User: The target is an endoribonuclease L-PSP-domain-containing protein from leotiomyceta: MTEQVWRATRPAAMAGDLNHRFTLLQGRSSSFSTTIPTRTGMESAFSPKGVKPIGPYSQAIKANGLVFVSGQIPAEISGKLIEGTIAEKTHKMCQNARAVLEAAGSSLEKVVKITVFFQNLDDFKEMNNIYAEYFPHKPARSSCEATRLPAGASIEMDIIALQ

The starting design is this 70-residue minibinder: QLPLPSESELSEETLRELNSGDNPELMRVYDAAVAEQAAGGGLSDADIEARYIAAAWRVEQRRKEERRRQ

Computed backbone of the complex, before any changes:
Amino acid sequence: MTEQVWRATRPAAMAGDLNHRFTLLQGRSSSFSTTIPTRTGMESAFSPKGVKPIGPYSQAIKANGLVFVSGQIPAEISGKLIEGTIAEKTHKMCQNARAVLEAAGSSLEKVVKITVFFQNLDDFKEMNNIYAEYFPHKPARSSCEATRLPAGASIEMDIIALQ
Amino acid sequence: QLPLPSESELSEETLRELNSGDNPELMRVYDAAVAEQAAGGGLSDADIEARYIAAAWRVEQRRKEERRRQ
């Protein structure tokens, strides 16, 4: 009963959004390839302000109305980790994530899921104090401790957002 | 501090390349600056961005010159 009412009152906005964006791209004259309107549905995103990938991955992939962001660490563009407090590292990590999200046509406010990895969970409170400034809309979150993180990072964030 | 507004002066073609990493000339400049930062050359993230945008501007000016000659 309630499930049927729920479906009857919830429009299929996700499909409409994809069609709308595709229509806008098709509004230009025929400069696009004849192969464009296939069901590939995946685009990479790149920000020159984001951490340069150090392996075979994209900073972000846009697919199916979502943005999948690679693990973000508190590093300079080259991947060199910053020195400092966990608070300073959390700021840098969130700023790096913002740059990648914006290059993908998204934003921090469109983030819906975060996984936070810690080298040491004792850093949780300090990270959390800064994190709250960047994610006041409270996306879903998981956290765990890892023995080692890429480049020896103290913290890392894995992010899924809406387009 | 307004070197970033020069991005908004770029054509859509050049801006797309800047934001996709698809232009080899732009990527050579970017990769060289990134390598300098990695080697401890004192290059900030802002310095890398500025070099990348300057390269995009040079590509833009070259394209405008080519169109004017046609």

Where do they meet?

Reply: Mainly along two target loops, one bearing Phe46, Pro48, Lys49 and Lys52, the other Glu76, Ile77 and Ser78. All structures and outcomes here are computed, and none has been checked experimentally.

User: With glutamine in place of the binder's Asp31, does the mutant hold on as well?

Reply: No, it is predicted to hold less well. Asp31, in helix 2, forms a salt bridge with target Lys52, which neutral glutamine only grazes. The pose shifts, and binder Gln37 loses its hydrogen bonds to target Ser78.

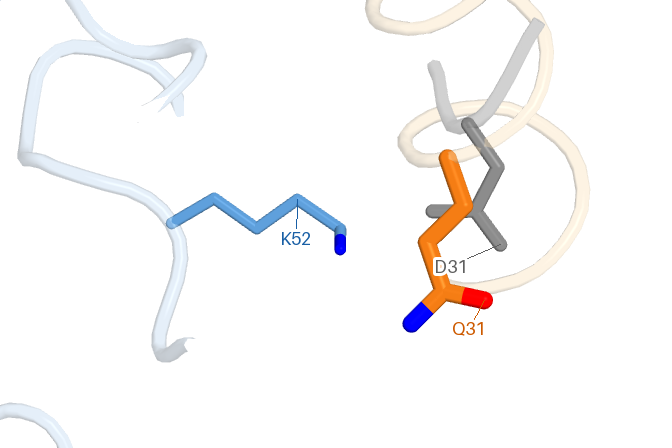
Asp31 to glutamine beside Lys52, with the old side chain gray, the new orange and target residues blue. Only one of the repeated predictions is pictured each time, with dashes for its possible hydrogen bonds; a bond that most other predictions lack is treated as absent in the text.

User: Would tryptophan in place of Gly21 be worth keeping?

Reply: No, predicted binding declines sharply. This loop glycine sits at the fringe of target Phe46, and the mutant has no reliable placement. The loop may need glycine's flexibility or small size.

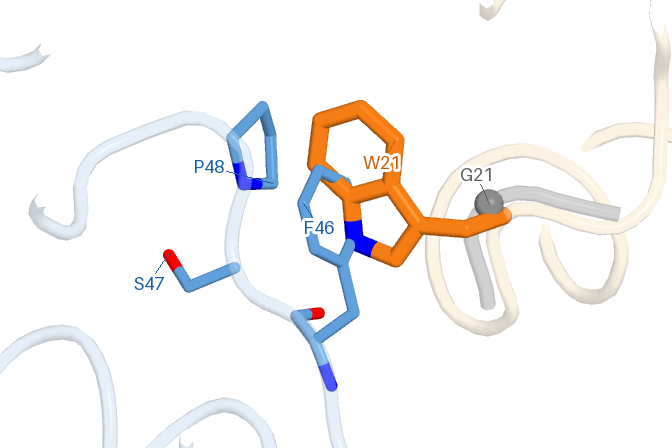
Gly21 to tryptophan, laid onto the earlier pose near target Phe46 and Pro48.

User: Do histidine in place of Asn19 and glutamine in place of Asp22 weaken the interaction?

Reply: No, the modelled interaction tightens, making this the baseline, the design to beat. Asn19, in helix 1, only skims target Phe46 and Pro48, whereas His19 pairs backbone to backbone with Phe46 and rests against target Ala103. In the loop, Asp22 has no lasting contact, but Gln22 hydrogen-bonds to target Ser44, as does the binder's Ser20 backbone. Neither substitution can be credited alone.

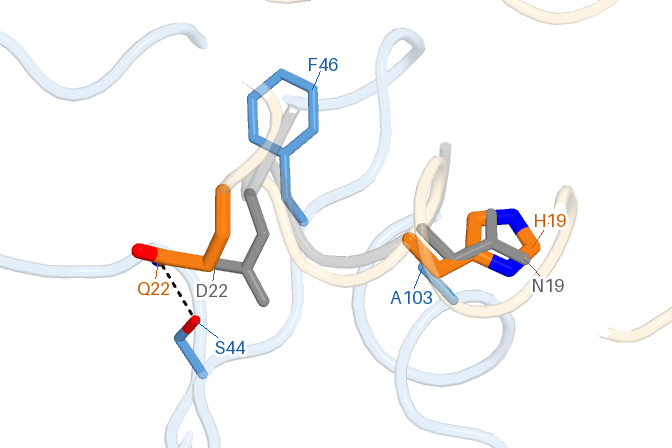
Asn19 to histidine and Asp22 to glutamine near target Ser44, Phe46 and Ala103, with the old binder laid onto the new pose.

User: Does arginine in place of both Leu18 and Ser20 strengthen the hold?

Reply: No, predicted binding gets far weaker, with no dependable pose. In the baseline's helix 1, Leu18 brushes target Phe46 and Pro48, and Ser20 makes that backbone hydrogen bond. Long, charged side chains may suit this largely nonpolar patch poorly.

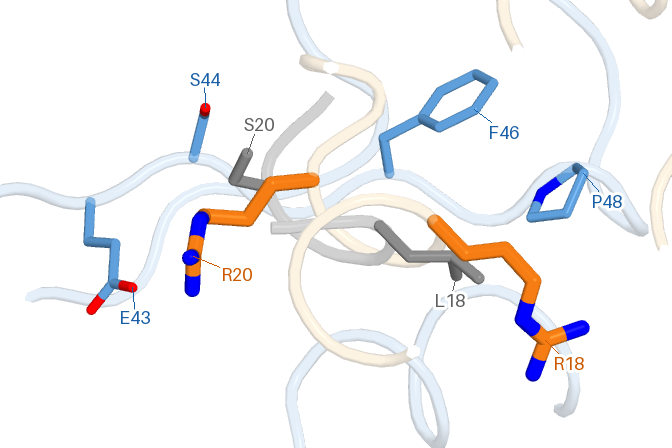
Leu18 and Ser20 to arginine near target Ser44, Phe46 and Pro48.

User: Does a mutant with glutamate in place of Asp31 and asparagine in place of Gln70 outperform the baseline?

Reply: No, they are predicted to perform alike, so the baseline stays. Glu31 lies against target Lys52 without the salt bridge, and position 70 makes no lasting contact either way. Given glutamine's result, a negative charge near Lys52 may be what counts.

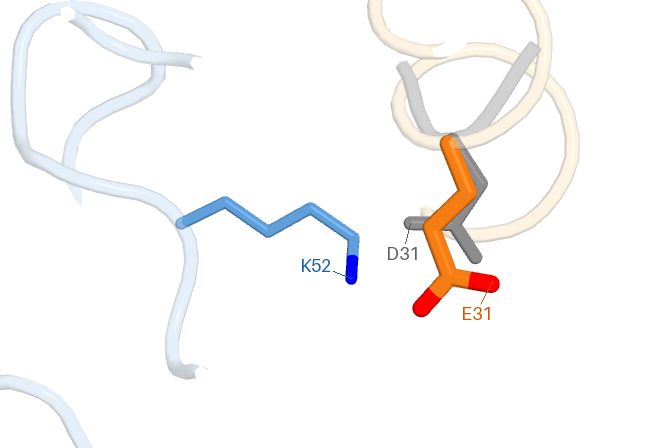
Asp31 to glutamate beside target Lys52.

User: With leucine in place of Arg16, does the binder hold on as well?

Reply: No, its predicted hold is far worse, and the pose becomes uncertain. Arg16, in helix 1, has no stable target contact, so the contacts don't explain this.

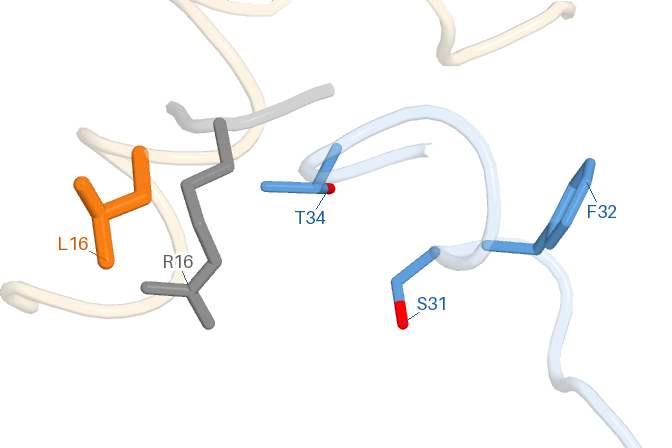
Arg16 to leucine near target Ser31, Phe32 and Thr34.

User: Would lysine in place of Arg69 and glutamate in place of Gln70 be worth keeping?

Reply: Not especially; predicted binding barely changes. These residues at the binder's tail engage the target neither before nor after.

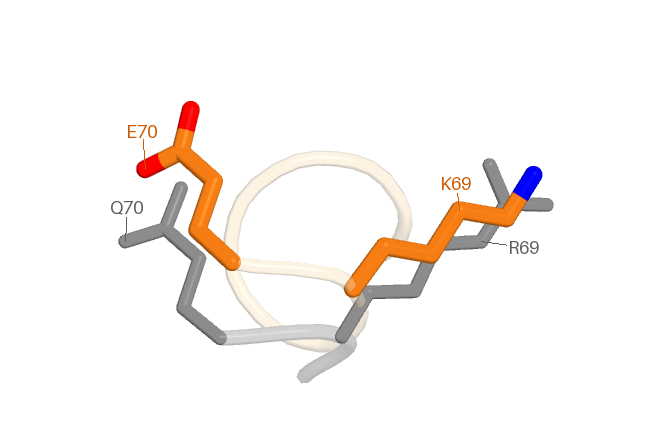
Arg69 to lysine and Gln70 to glutamate, with the old binder laid onto the new pose and no target residue nearby.

User: Does glutamine in place of Met27 weaken the interaction?

Reply: Yes, it weakens the modelled interaction. Met27, in helix 2, nestles against target Phe46, while glutamine hardly reaches it. A polar amide is probably a poorer partner for that ring than greasy methionine.

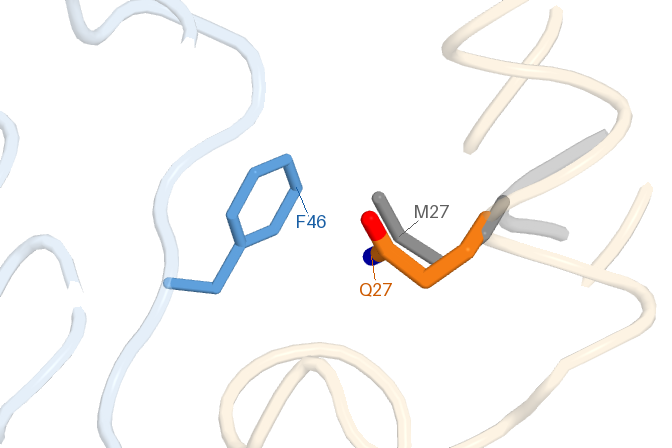
Met27 to glutamine beside target Phe46.

User: Do glycine in place of Arg16 and isoleucine in place of Glu49 strengthen the hold?

Reply: No, predicted binding gets much weaker, and no trustworthy pose emerges. Glu49, in helix 3, lies against target Pro48 and Lys49 and forms a salt bridge with the lysine, which isoleucine cannot do. But replacing Arg16 is already damaging with leucine, so Glu49's share is unclear.

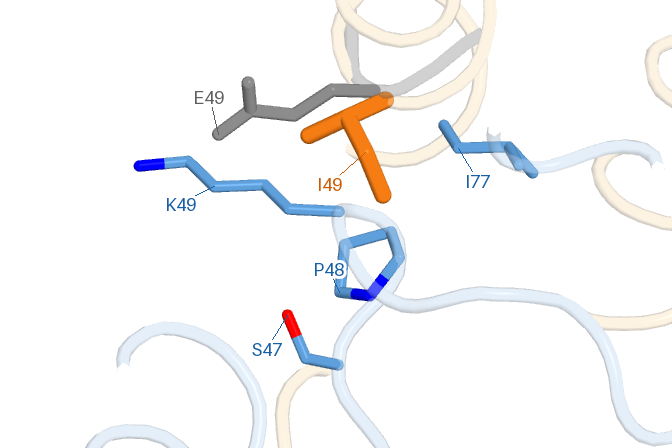
Glu49 to isoleucine, laid onto the earlier pose near target Pro48, Lys49 and Ile77.

User: Does leucine in place of Ala38 outperform the baseline?

Reply: No, the predictions are alike, so alanine stays. Leucine turns a glancing contact between helix 2 and target Ser78 into real packing, but a small polar serine probably offers it little nonpolar surface.

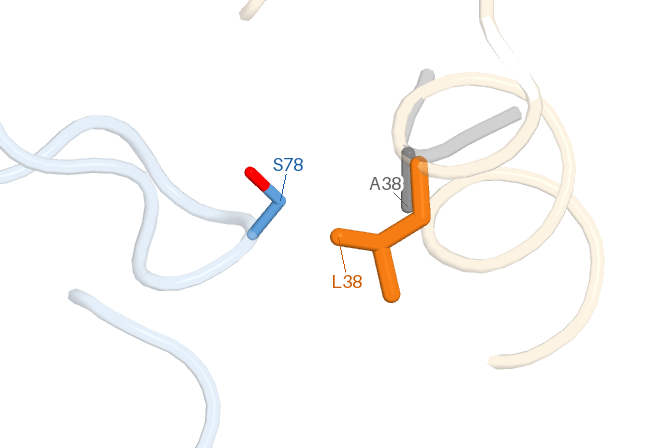
Ala38 to leucine beside target Ser78.

User: With arginine in place of Leu18 and methionine in place of Arg67, does the binder hold on as well?

Reply: No, it is predicted to hold far less well. Arg18 still grazes target Phe46 but loses leucine's light touch on Pro48. Position 67, in helix 3, has no lasting contact either way. Both mutants carrying Arg18 fare badly, which casts suspicion on it without isolating it.

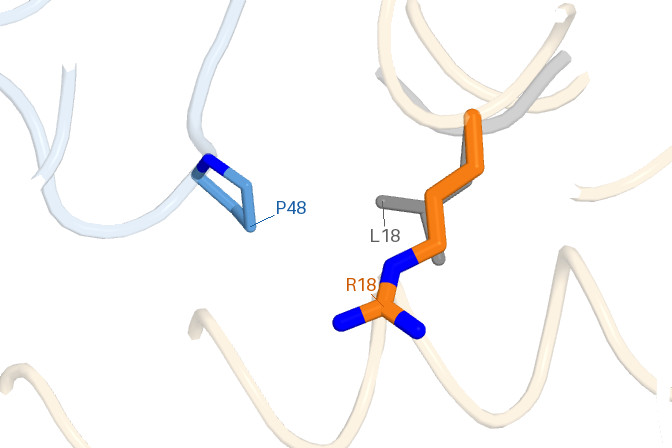
Leu18 to arginine beside target Pro48.

User: Would isoleucine in place of Asp45 be worth keeping?

Reply: No, predicted binding declines. Asp45, in helix 3, touches target Ile77 and forms a salt bridge with target Lys92, though it sits near the like-charged Glu76. Isoleucine packs against the target's Lys49 and Ile77 but gives up the bridge, and binder residues 19, 30 and 34 lose contacts too. The bridge seems to outweigh the repulsion.

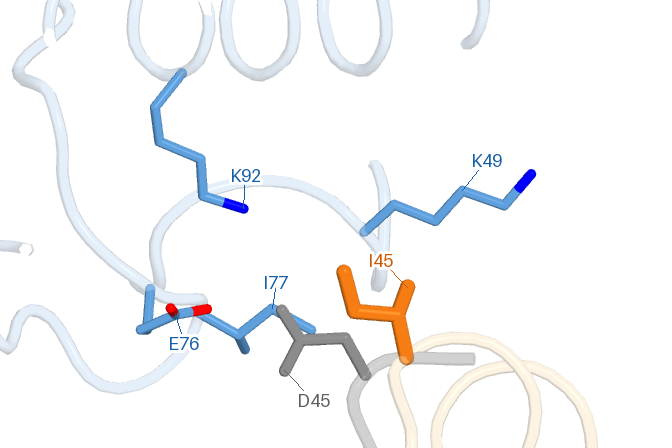
Asp45 to isoleucine among target Lys49, Glu76, Ile77 and Lys92.

User: Does phenylalanine in place of Tyr30 weaken the interaction?

Reply: No, the modelled interaction tightens, and this becomes the baseline. Either ring, projecting from helix 2, sits against target Phe46, Pro48, Lys52 and Ile77. Phenylalanine gives up tyrosine's hydrogen bond to the backbone of target Gly50, so perhaps that bond doesn't repay burying a hydroxyl among mostly nonpolar neighbours.

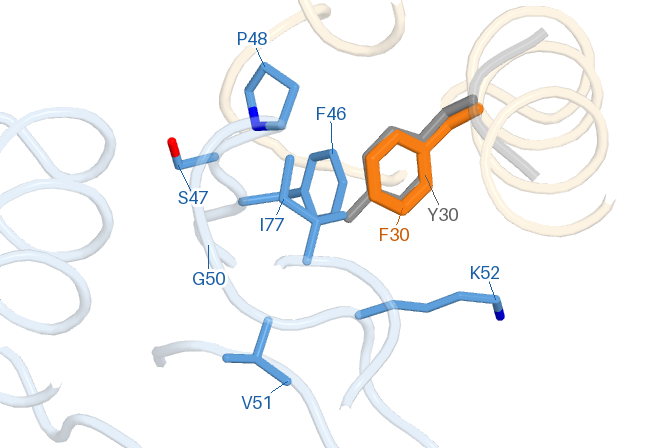
Tyr30 to phenylalanine among target Phe46, Pro48, Gly50, Lys52 and Ile77.

User: Does alanine in place of Met27 strengthen the hold?

Reply: No, predicted binding gets weaker. Alanine loses the contact with target Phe46, and hydrogen bonds gained by binder Gln37 and Asp45 don't compensate. Taken with glutamine, this suggests the position needs both reach and nonpolar character.

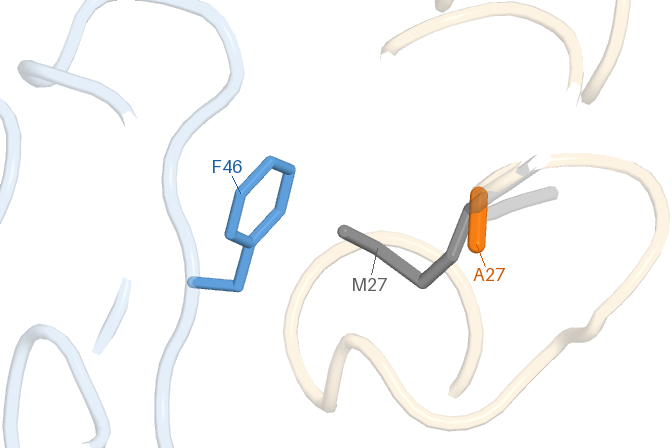
Met27 to alanine beside target Phe46.

User: Does valine in place of Tyr52 outperform the baseline?

Reply: Yes, it is predicted to outperform, and becomes the baseline. Tyr52, in helix 3, leans on target Phe46 and Pro48, while valine keeps only Pro48. Binder Leu18 now settles against both, and Gln37 against target Glu76, although Glu49 leaves Pro48. The smaller side chain may let helix 1 seat more closely.

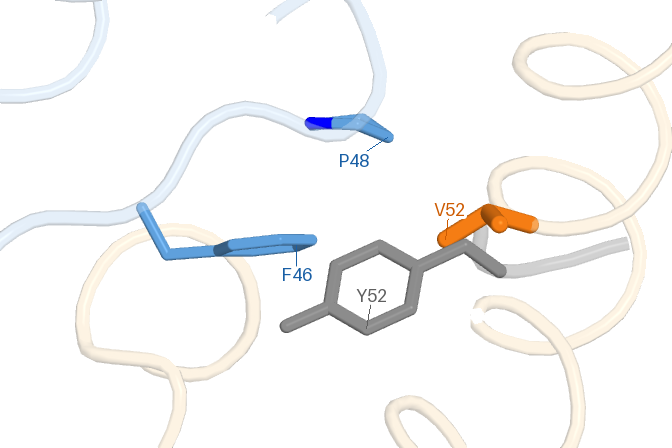
Tyr52 to valine near target Phe46 and Pro48.

User: With asparagine back in place of His19, does the binder hold on as well?

Reply: Yes, just as well in the predictions, so histidine stays. Asparagine keeps the backbone pairing with target Phe46 and the contact with Ala103, adding a hydrogen bond to the Phe46 backbone. In this setting, backbone placement seems to matter more than which of the two side chains is present.

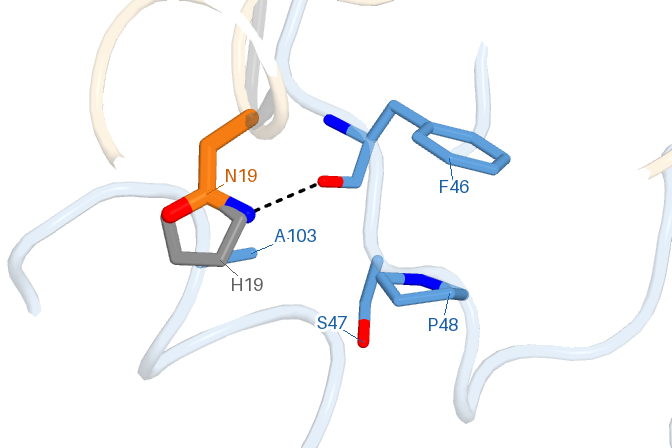
His19 to asparagine near target Phe46 and Ala103, with the old binder laid onto the new pose.

User: Which design is best overall?

Reply: The one carrying His19, Gln22, Phe30 and Val52, predicted to bind far better than the start, with a confidently modelled interface: QLPLPSESELSEETLRELHSGQNPELMRVFDAAVAEQAAGGGLSDADIEARVIAAAWRVEQRRKEERRRQ

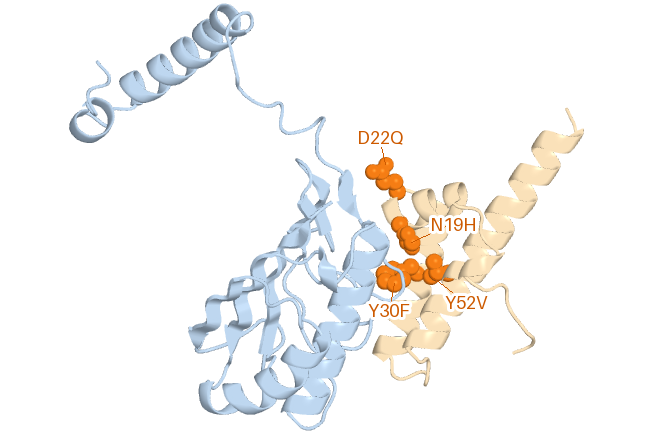
The final complex, target pale blue and binder pale orange, with side chains that differ from the start as orange spheres.

User: What does this target want from a binder?

Reply: The predictions favor nonpolar cover for the target's Phe46, Pro48 and Ile77. The binder supplies it with Leu18, a long Met27, a hydroxyl-free ring at 30, Ile48 and a compact Val52.

Around that core, they favor acidic side chains at binder positions 31 and 45, facing target Lys52 and Lys92. Binder Glu49 also pairs with target Lys49, and Gln37 hydrogen-bonds to Ser78, though neither is tested alone. The backbone at binder positions 19 and 20 fastens to target Phe46 and Ser44, with histidine or asparagine serving at 19.

They argue against tryptophan at binder position 21, a short or polar residue at 27, removing the charge at 31 or 45, replacing Arg16 and, less certainly, arginine at 18. Extra bulk at 38 and the tested changes at 69 and 70 bring no predicted gain.